# Designing a minibinder for a YkgJ family cysteine cluster protein

The surface this binder covers on its target, a bacterial YkgJ family cysteine cluster protein, is mostly loop. It centers on a mid-chain stretch of hydrophobic residues and glycines, beside a patch near the N terminus. Nothing here was tested at the bench: all structures and binding effects are model predictions.

Target sequence: MTKRNPCLTCGACCAHYLVTFYWAEGSDAGGQVPVELTVDIDHSRRAMRGTTDKSCTRCVALDGIVGFAVRCSIFGYRPSLCGEFPASWADGQQHELCDRARLAKGLEPLTPDAWDDEPTNTPELPLAA

Starting binder, 82 residues: HHHHHRLSRAERRLAEELAERLLAAESPEERRRIKEEYKEIVRRKHRDEAGKLLVELIDFIEDDDPDAIIEDMFRNFLRKFQ

Computed backbone of the complex, before any changes:
């Protein structure tokens, strides 16, 4: 089994926070973020559609079911903010913004062991018969 | 113990069996067949909140998703309705 990444079964931050970034990251300005998935929010910033509605926040690029299985439809073209967002314990430290988003979605905060690979001395896969 | 927050015994067995079969499958085509079989069963027999969510999860799983994603997804499902 490969290394675990709990963000692939989470998605809370993409459904909780405003995802904003410098306008030049948009595809119409030579960046990689598909501009049709963005909205302007002021003279220097754009946001991902769906993240500006505080009553029902969800990034337009977030596919799946928060807390169970998700993926970003534009993963390779994400705003730089998305790649820089720290998930708790990914770097060995707790990150409050990650924890807050999970709590807002009825999930428990991540723990350090959420990132652990399967034990190398396990004789079989955990779910193998 | 509590009202609508728990899986019935039948729902829990079905979800566990589905996870085991998806992980044991040897090809994406076998996974597709398993997904369609269980989606039909759930739609007919488990029309509650848990059953509706399970159908959505079956539809979301790709035939070639990594085993770790499938394992974690089903673990989260079983935990939510424990």
């Amino acid at each position: 089994m490969t290394k675990r990444n709990p963000c692939l079964t989470c998605g809370a931050c993409c459904a909780h926070y405003l995802v904003t970034f410098y306008w030049a990251e948009g595809s119409d300005a030579g960046g990689q973020v598909p501009v049709e998935l963005t909205v302007d929010i002021d003279h220097s910033r754009r946001a991902m559609r769906g993240t500006t509605d505080k009553s029902c926040t969800r990034c337009v690029a977030l596919d799946g079911i928060v807390g169970f299985a998700v993926r970003c439809s534009i993963f390779g073209y994400r705003p730089s903010l998305c790649g820089e967002f720290p998930a708790s314990w990914a770097d060995g430290q707790q990150h409050e913004l990650c924890d807050r988003a999970r709590l807002a979605k009825g999930l428990e905060p991540l723990t350090p062991d959420a990132w652990d690979d399967e034990p190398t001395n396990t004789p079989e896969l955990p779910l193998a018969a | 113990h509590h009202h609508h927050h728990r899986l019935s015994r039948a729902e829990r067995r079905l979800a566990e069996e589905l996870a085991e079969r998806l992980l044991a499958a040897e090809s994406p085509e076998e996974r597709r067949r398993i997904k369609e079989e269980y989606k039909e069963i759930v739609r007919r027999k488990h029309r509650d909140e848990a059953g509706k969510l399970l159908v959505e999860l079956i539809d979301f799983i790709e035939d070639d998703d990594p085993d770790a994603i499938i394992e974690d997804m089903f673990r989260n499902f079983l935990r939510k309705f424990q």

Each candidate is compared with the baseline, the best design so far. Mutations are always in the binder, and residues belong to the binder unless marked as the target's.

## Candidate 1: p.His2Tyr/p.Glu20Arg

Loop residue His2 has no stable target contact, and Glu20 in helix 1 grazes target Leu127. What does replacing them do?

Result: The candidate outperforms the start in silico and becomes the baseline. Neither new residue makes a steady contact, though Glu16 now packs against target Pro126. Any benefit may be indirect.

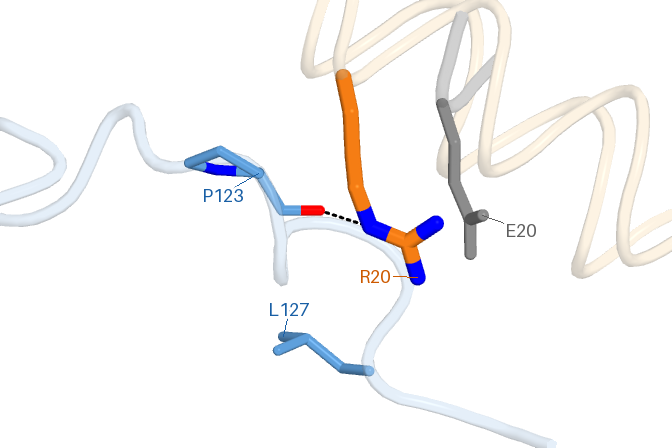
p.Glu20Arg near target Pro123 and Leu127, with the old side chain gray, the new one orange and target residues blue. These views use one predicted model apiece and draw its polar contacts as dashes; the text counts only contacts that most of the models share.

## Candidate 2: p.Glu62Tyr/p.Leu78Met

Loop residue Glu62 packs against target Arg71 and forms a salt bridge with it; Leu78 in helix 4 brushes target Pro126. How do tyrosine and methionine fare?

Result: Predicted affinity falls sharply, and the baseline stays. No reliable binding mode emerges. Tyrosine cannot form the salt bridge, but either mutation could be responsible.

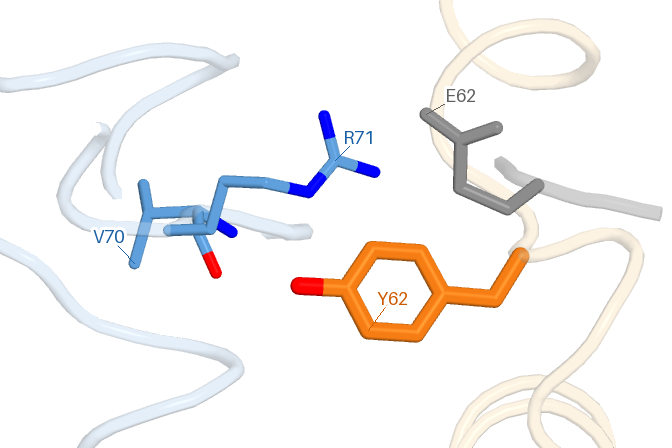
p.Glu62Tyr overlaid on the earlier pose, with target Val70 and Arg71.

## Candidate 3: p.Arg20Val/p.Asp65Gln

Arg20 has no lasting contact, while loop residue Asp65 pairs with target Arg71. What follows from neutralizing both?

Result: The pair is computed to be highly unfavorable and is dropped. The binder cannot be placed with confidence. Losing the charge pair may contribute, as may valine's low helix propensity.

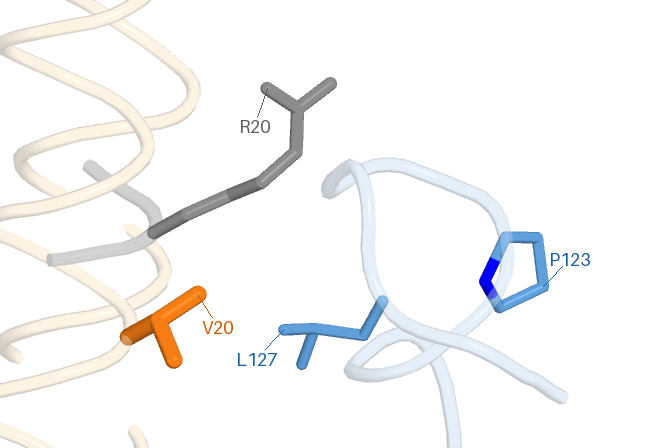
p.Arg20Val near target Pro123 and Leu127.

## Candidate 4: p.Ala68Asn/p.Ile69Leu/p.Arg79Lys

In helix 4, Ile69 packs against target Leu8. Neither Arg79 in that helix nor loop residue Ala68 holds a contact. How does this trio compare?

Result: It underperforms in silico and is not kept. Asn68 grazes target Thr2, Lys79 meets target Pro123 and Glu56 reaches target Ile65. Leu69 only brushes target Arg71, so the lost packing on target Leu8 may outweigh these gains.

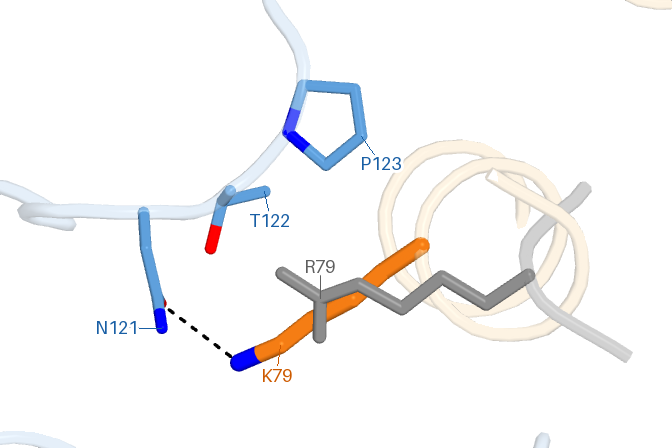
p.Arg79Lys with target Asn121, Thr122 and Pro123.

## Candidate 5: p.Asn76Lys/p.Phe77Val

In helix 4, Asn76 hydrogen-bonds to the backbone of target Gly67 and packs against target Phe68, which Phe77 touches lightly. What happens when both change?

Result: The mutations are predicted to be strongly deleterious and are discarded. The pose becomes uncertain. Lysine may be too long for that hydrogen bond, and valine offers less hydrophobic surface.

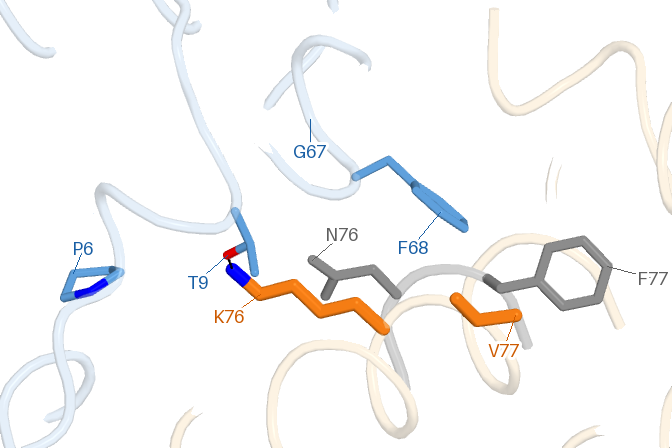
p.Asn76Lys/p.Phe77Val with target Pro6, Thr9, Gly67 and Phe68.

## Candidate 6: p.Glu62Arg/p.Ala68Asn/p.Glu71Arg

Glu62 pairs with target Arg71, Ala68 lacks a partner, and Glu71 in helix 4 rests on target Asn121 and Leu125. What do two charge reversals and an amide do?

Result: Predicted affinity rises sharply, giving a new baseline. Arg62 packs against target Arg71 despite their like charges, so the salt bridge is dispensable here. Asn68 hydrogen-bonds to the backbone of target Thr2, and Glu16 leaves target Pro126. Binder Arg71 grazes target Glu118, Glu124 and Leu125; a positive charge plausibly suits this acidic tail, though no mutation can be credited alone.

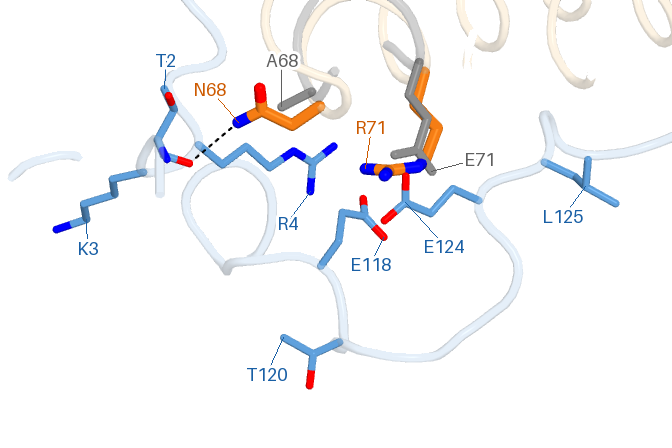
p.Glu71Arg/p.Ala68Asn with target Thr2, Arg4, Glu118, Glu124 and Leu125.

## Candidate 7: p.Ala50Val/p.Lys80Met

Ala50 in helix 3 makes no steady contact, and Lys80 in helix 4 lies against target Phe68. What is the effect of two more hydrophobic side chains?

Result: The pair is computed to be favorable and joins the baseline. Val50 still has no partner. Met80 keeps the contact, and an uncharged side chain may suit the aromatic ring better. His1 gains target Lys105, Asp67 gains target Leu8, and Asn76 hydrogen-bonds to the backbone of target Thr9. Phe60 loses target Ile65, and Asn76 loses target Phe68.

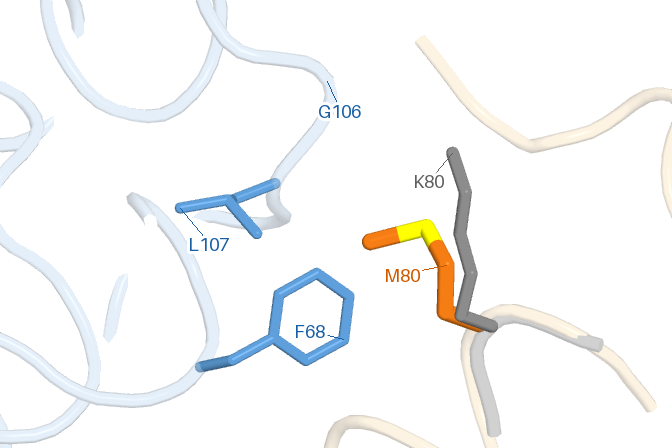
p.Lys80Met with target Phe68, Gly106 and Leu107.

## Candidate 8: p.Lys45Glu/p.Ile69Leu/p.Arg79Lys

Lys45 in helix 2 and Arg79 lack stable contacts, while Ile69 sits on target Leu8. How does this combination fare?

Result: It underperforms badly in silico, leaving the baseline unchanged. Glu45 has no partner, Leu69 keeps target Leu8, and Lys79 forms a salt bridge with target Glu108. However, the His1 and Asp67 contacts vanish, along with binder Arg71's hydrogen bond to target Thr122, suggesting a shifted fit.

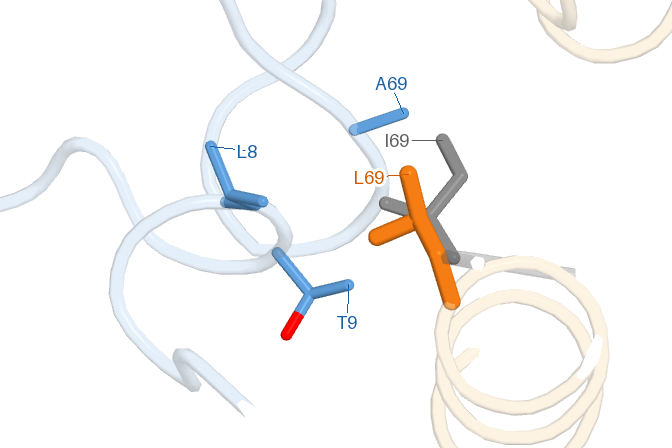
p.Ile69Leu with target Leu8, Thr9 and Ala69.

## Candidate 9: p.Arg20Glu/p.Arg71Glu

Arg20 skims target Pro123, and binder Arg71 now hydrogen-bonds to the backbone of target Pro119, Thr122 and Glu124. What if both revert to glutamate?

Result: Predicted affinity drops steeply, so both arginines stay. Glu20 has no steady contact, and Glu71 sits near target Glu118. Repulsion and lost hydrogen bonds probably contribute. Met73 also leaves target Phe68.

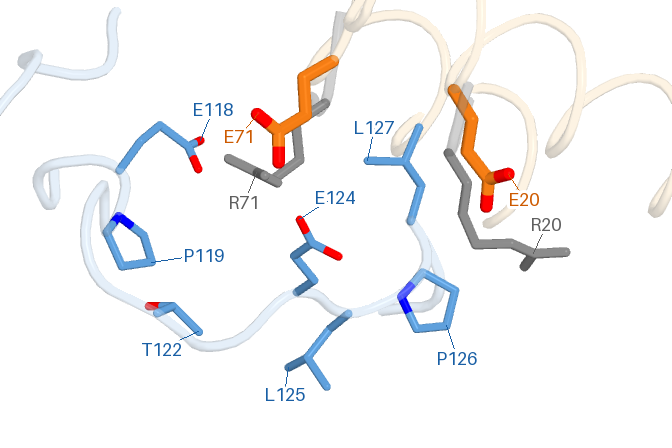
p.Arg71Glu/p.Arg20Glu with target Glu118, Pro119, Thr122 and Glu124.

## Candidate 10: p.Asp65Glu/p.Ile69Leu

Asp65 now has no steady partner, and Ile69 contacts target Leu8. What do two conservative mutations do?

Result: They are predicted to be strongly deleterious and are set aside. Glu65 pairs with target Arg71 and Leu69 keeps its contact, but Phe60 loses its backbone hydrogen bond to that arginine and Leu57 leaves target Phe68. The salt bridge may come at the expense of central contacts.

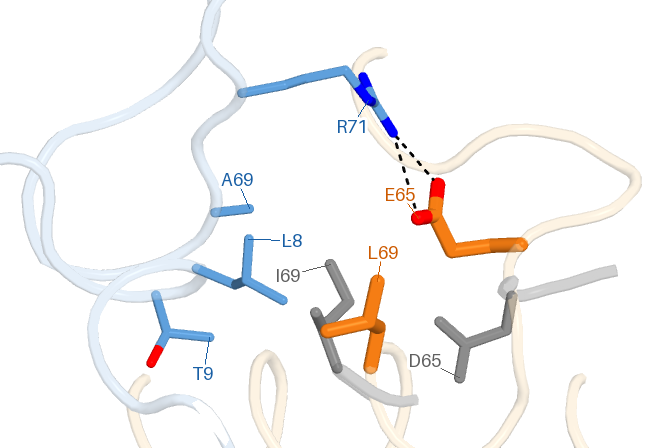
p.Ile69Leu/p.Asp65Glu with target Leu8, Thr9, Ala69 and Arg71.

## Candidate 11: p.Phe60Tyr/p.Met73Ile

Phe60 in helix 3 packs against target Asp63, Gly64, Ala69, Val70 and Arg71. Met73 in helix 4 covers target Phe68 and Ala69. How do an added hydroxyl and a branched chain compare?

Result: The candidate is computed to be very unfavorable and is rejected. No dependable pose is found. Either change could crowd this closely packed center.

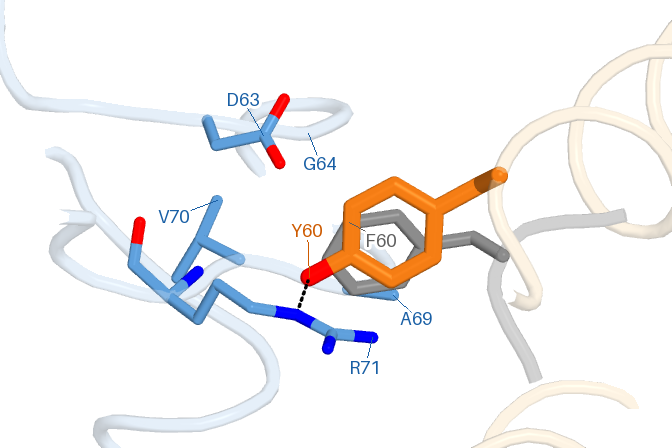
p.Phe60Tyr with target Asp63, Gly64, Ala69, Val70 and Arg71.

## Candidate 12: p.Ile69Leu/p.Leu78Ile

Ile69 rests on target Leu8, and Leu78 grazes target Leu125. What does swapping these isomers do?

Result: Predicted affinity falls a long way, and the baseline holds. Leu69 keeps its partner, Ile78 brushes target Leu127 and Asp65 pairs with target Arg71, but His1, Leu57 and Asp67 each lose a contact. Every Leu69 candidate so far loses ground, hinting that shape matters, though the mutation never appears alone.

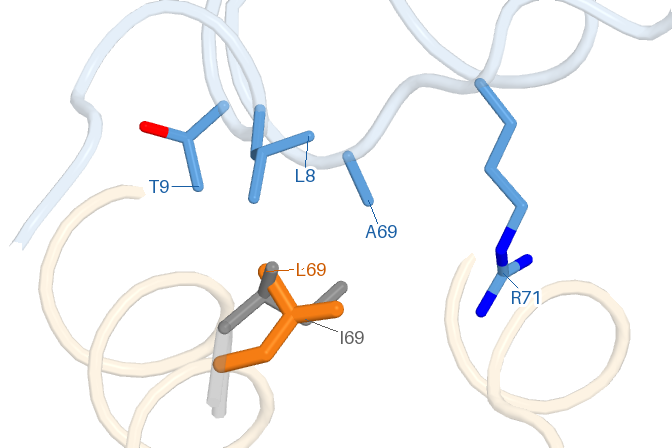
p.Ile69Leu with target Leu8, Thr9, Ala69 and Arg71.

## Candidate 13: p.Leu53Ile/p.Asp65Glu

Leu53 in helix 3 packs against target Phe68, while Asp65 has no regular partner. What comes of moving one branch and lengthening one acid?

Result: The design underperforms severely in silico and is dropped. Its placement is unresolved. Isoleucine may fit the ring poorly, but Glu65 also accompanies the loss in candidate 10.

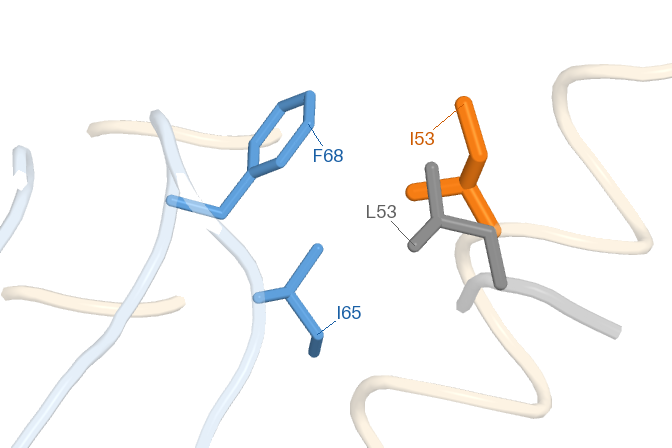
p.Leu53Ile with target Ile65 and Phe68.

## Candidate 14: p.Arg20Glu/p.Phe60Leu

Arg20 brushes target Pro123, and Phe60 spans the target loop from Asp63 to Arg71. How do glutamate and leucine perform?

Result: A large fall in predicted affinity rules them out. There is no trustworthy pose. Leucine may lack the ring's flat packing surface, although Glu20 could share the blame.

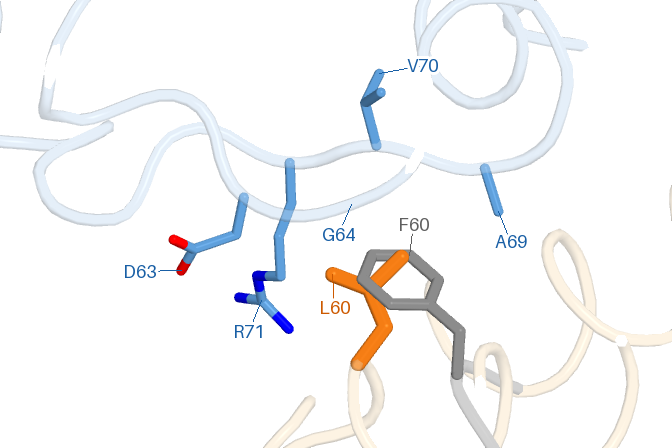
p.Phe60Leu with target Asp63, Gly64, Ala69, Val70 and Arg71.

## Candidate 15: p.Arg62Phe/p.Phe81Tyr

Arg62 lies against target Arg71, and Phe81 in helix 4 against target Phe68. What happens with a new aromatic residue at each site?

Result: The pair is predicted to be highly deleterious and is not adopted. The binder finds no convincing position. Removing the like charge brings no rescue; as candidate 2 hints, a ring may not suit position 62.

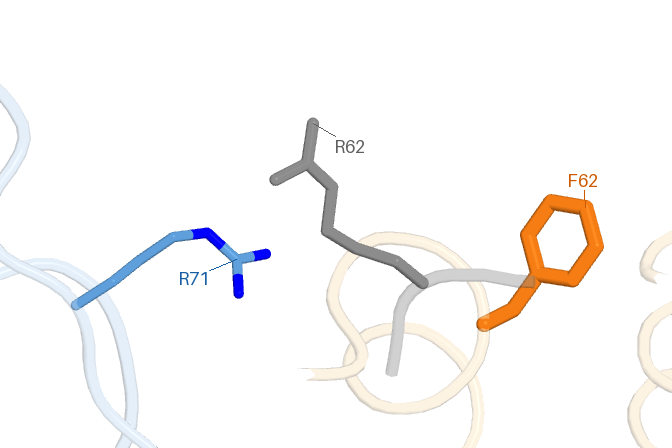
p.Arg62Phe overlaid on the earlier pose, with target Arg71.

## Candidate 16: p.Tyr2Phe/p.Arg62Lys/p.Leu78Ser

Tyr2 now packs against target Phe68, Arg62 meets target Arg71, and Leu78 skims target Leu125. How do three smaller side chains fare?

Result: They are computed to be strongly unfavorable, so the baseline remains. No credible complex is modelled. Lysine lacks arginine's flat, stackable group and serine may weaken the helix, but the effects cannot be separated.

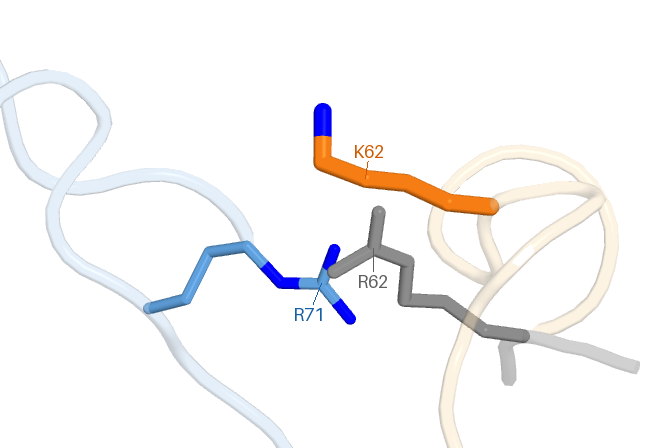
p.Arg62Lys with target Arg71.

## Candidate 17: p.Arg20Glu/p.Ile69Pro

Arg20 lightly touches target Pro123, and Ile69 meets target Leu8 at the start of helix 4. What do glutamate and proline do?

Result: Predicted affinity plunges, and neither is kept. Glu20 has no stable contact, and Pro69 packs against target Thr9 instead. Neighboring Asp67 and Asn68 lose target Leu8 and Thr2, suggesting a disturbed fit at the target's N terminus.

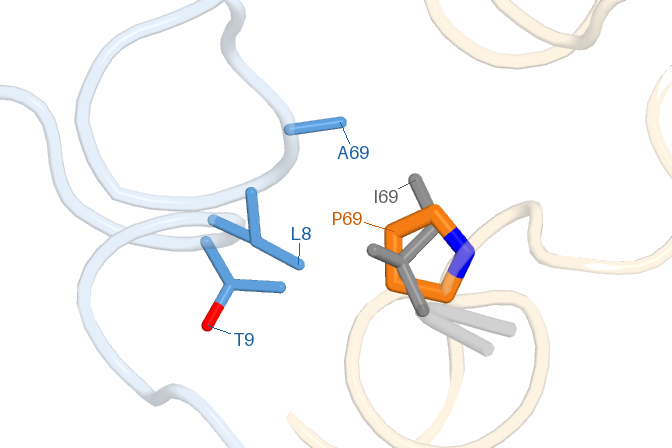
p.Ile69Pro with target Leu8, Thr9 and Ala69.

## Candidate 18: p.Leu23Ile/p.Arg31Ala/p.Arg71Lys

Leu23 in helix 1 skims target Asn121 through Leu125, and Arg31 in helix 2 grazes target Asn121. Binder Arg71 hydrogen-bonds to the same tail. What follows from changing all three?

Result: The candidate underperforms by a wide margin in silico and is discarded. The pose is unreliable. Lysine keeps the charge but may not bridge several backbone carbonyls as arginine can.

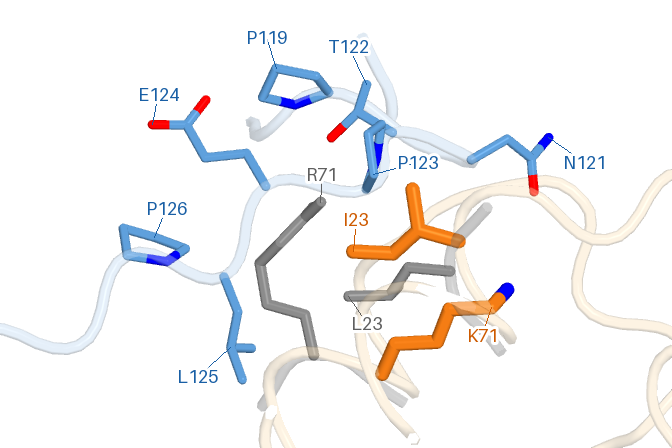
p.Arg71Lys/p.Leu23Ile overlaid on the earlier pose, with target Pro119 and Asn121 through Pro126.

## Candidate 19: p.Arg75Lys/p.Phe81Ser

Arg75 in helix 4 forms a salt bridge with target Glu118 near target Arg4, and Phe81 packs against target Phe68. How do lysine and serine compare?

Result: They are predicted to be severely deleterious and are not carried forward. No clear binding mode remains. Serine probably strips hydrophobic cover from target Phe68, and lysine may alter the salt bridge.

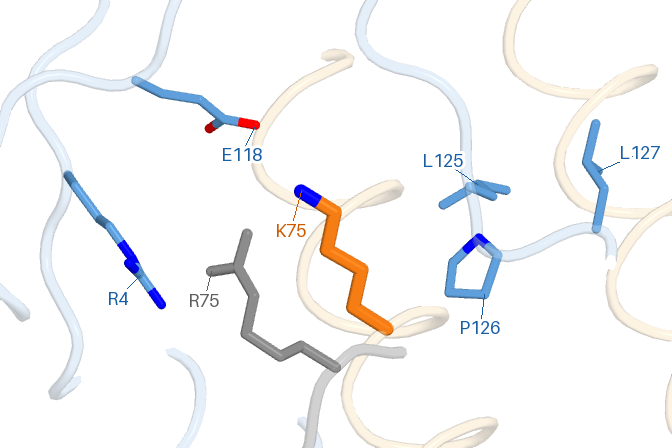
p.Arg75Lys with target Arg4, Glu118, Leu125, Pro126 and Leu127.

## The final design

Candidate 7 is the best overall. It carries p.His2Tyr/p.Glu20Arg/p.Ala50Val/p.Glu62Arg/p.Ala68Asn/p.Glu71Arg/p.Lys80Met and far outperforms the start in silico, with a confidently predicted interface.

Final sequence: HYHHHRLSRAERRLAEELARRLLAAESPEERRRIKEEYKEIVRRKHRDEVGKLLVELIDFIRDDDPDNIIRDMFRNFLRMFQ

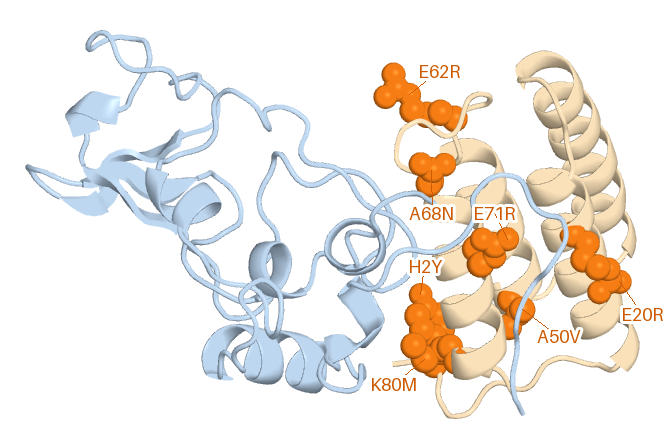
The final complex, with the target pale blue, the binder pale orange and side chains that differ from the start as orange spheres.

## What this target wants from a binder

The predictions favor a hydrophobic cradle for target Phe68, built from Tyr2, Leu53, Leu57, Met73, Phe77, Met80 and Phe81. Beside it, they favor phenylalanine at 60 against the target's central loop, with a backbone hydrogen bond to target Arg71, and arginine at 62 alongside that same residue.

Near the target's N terminus, they favor Ile69 on target Leu8, Asn68 by target Thr2 and Asp72 paired with target Arg4. Asn76 supplies a short amide for the backbone of target Thr9 and Gly67. The acidic target tail appears to suit arginines at 71 and 75, for backbone hydrogen bonds and a salt bridge respectively.

The predictions disfavor glutamate at 20, 65 or 71, aromatics at 62, leucine or proline at 69, and reshaping the hydrophobic center, even conservatively. Because every mutation comes with others, these preferences are inferences, and a new salt bridge is no guarantee of better predicted binding.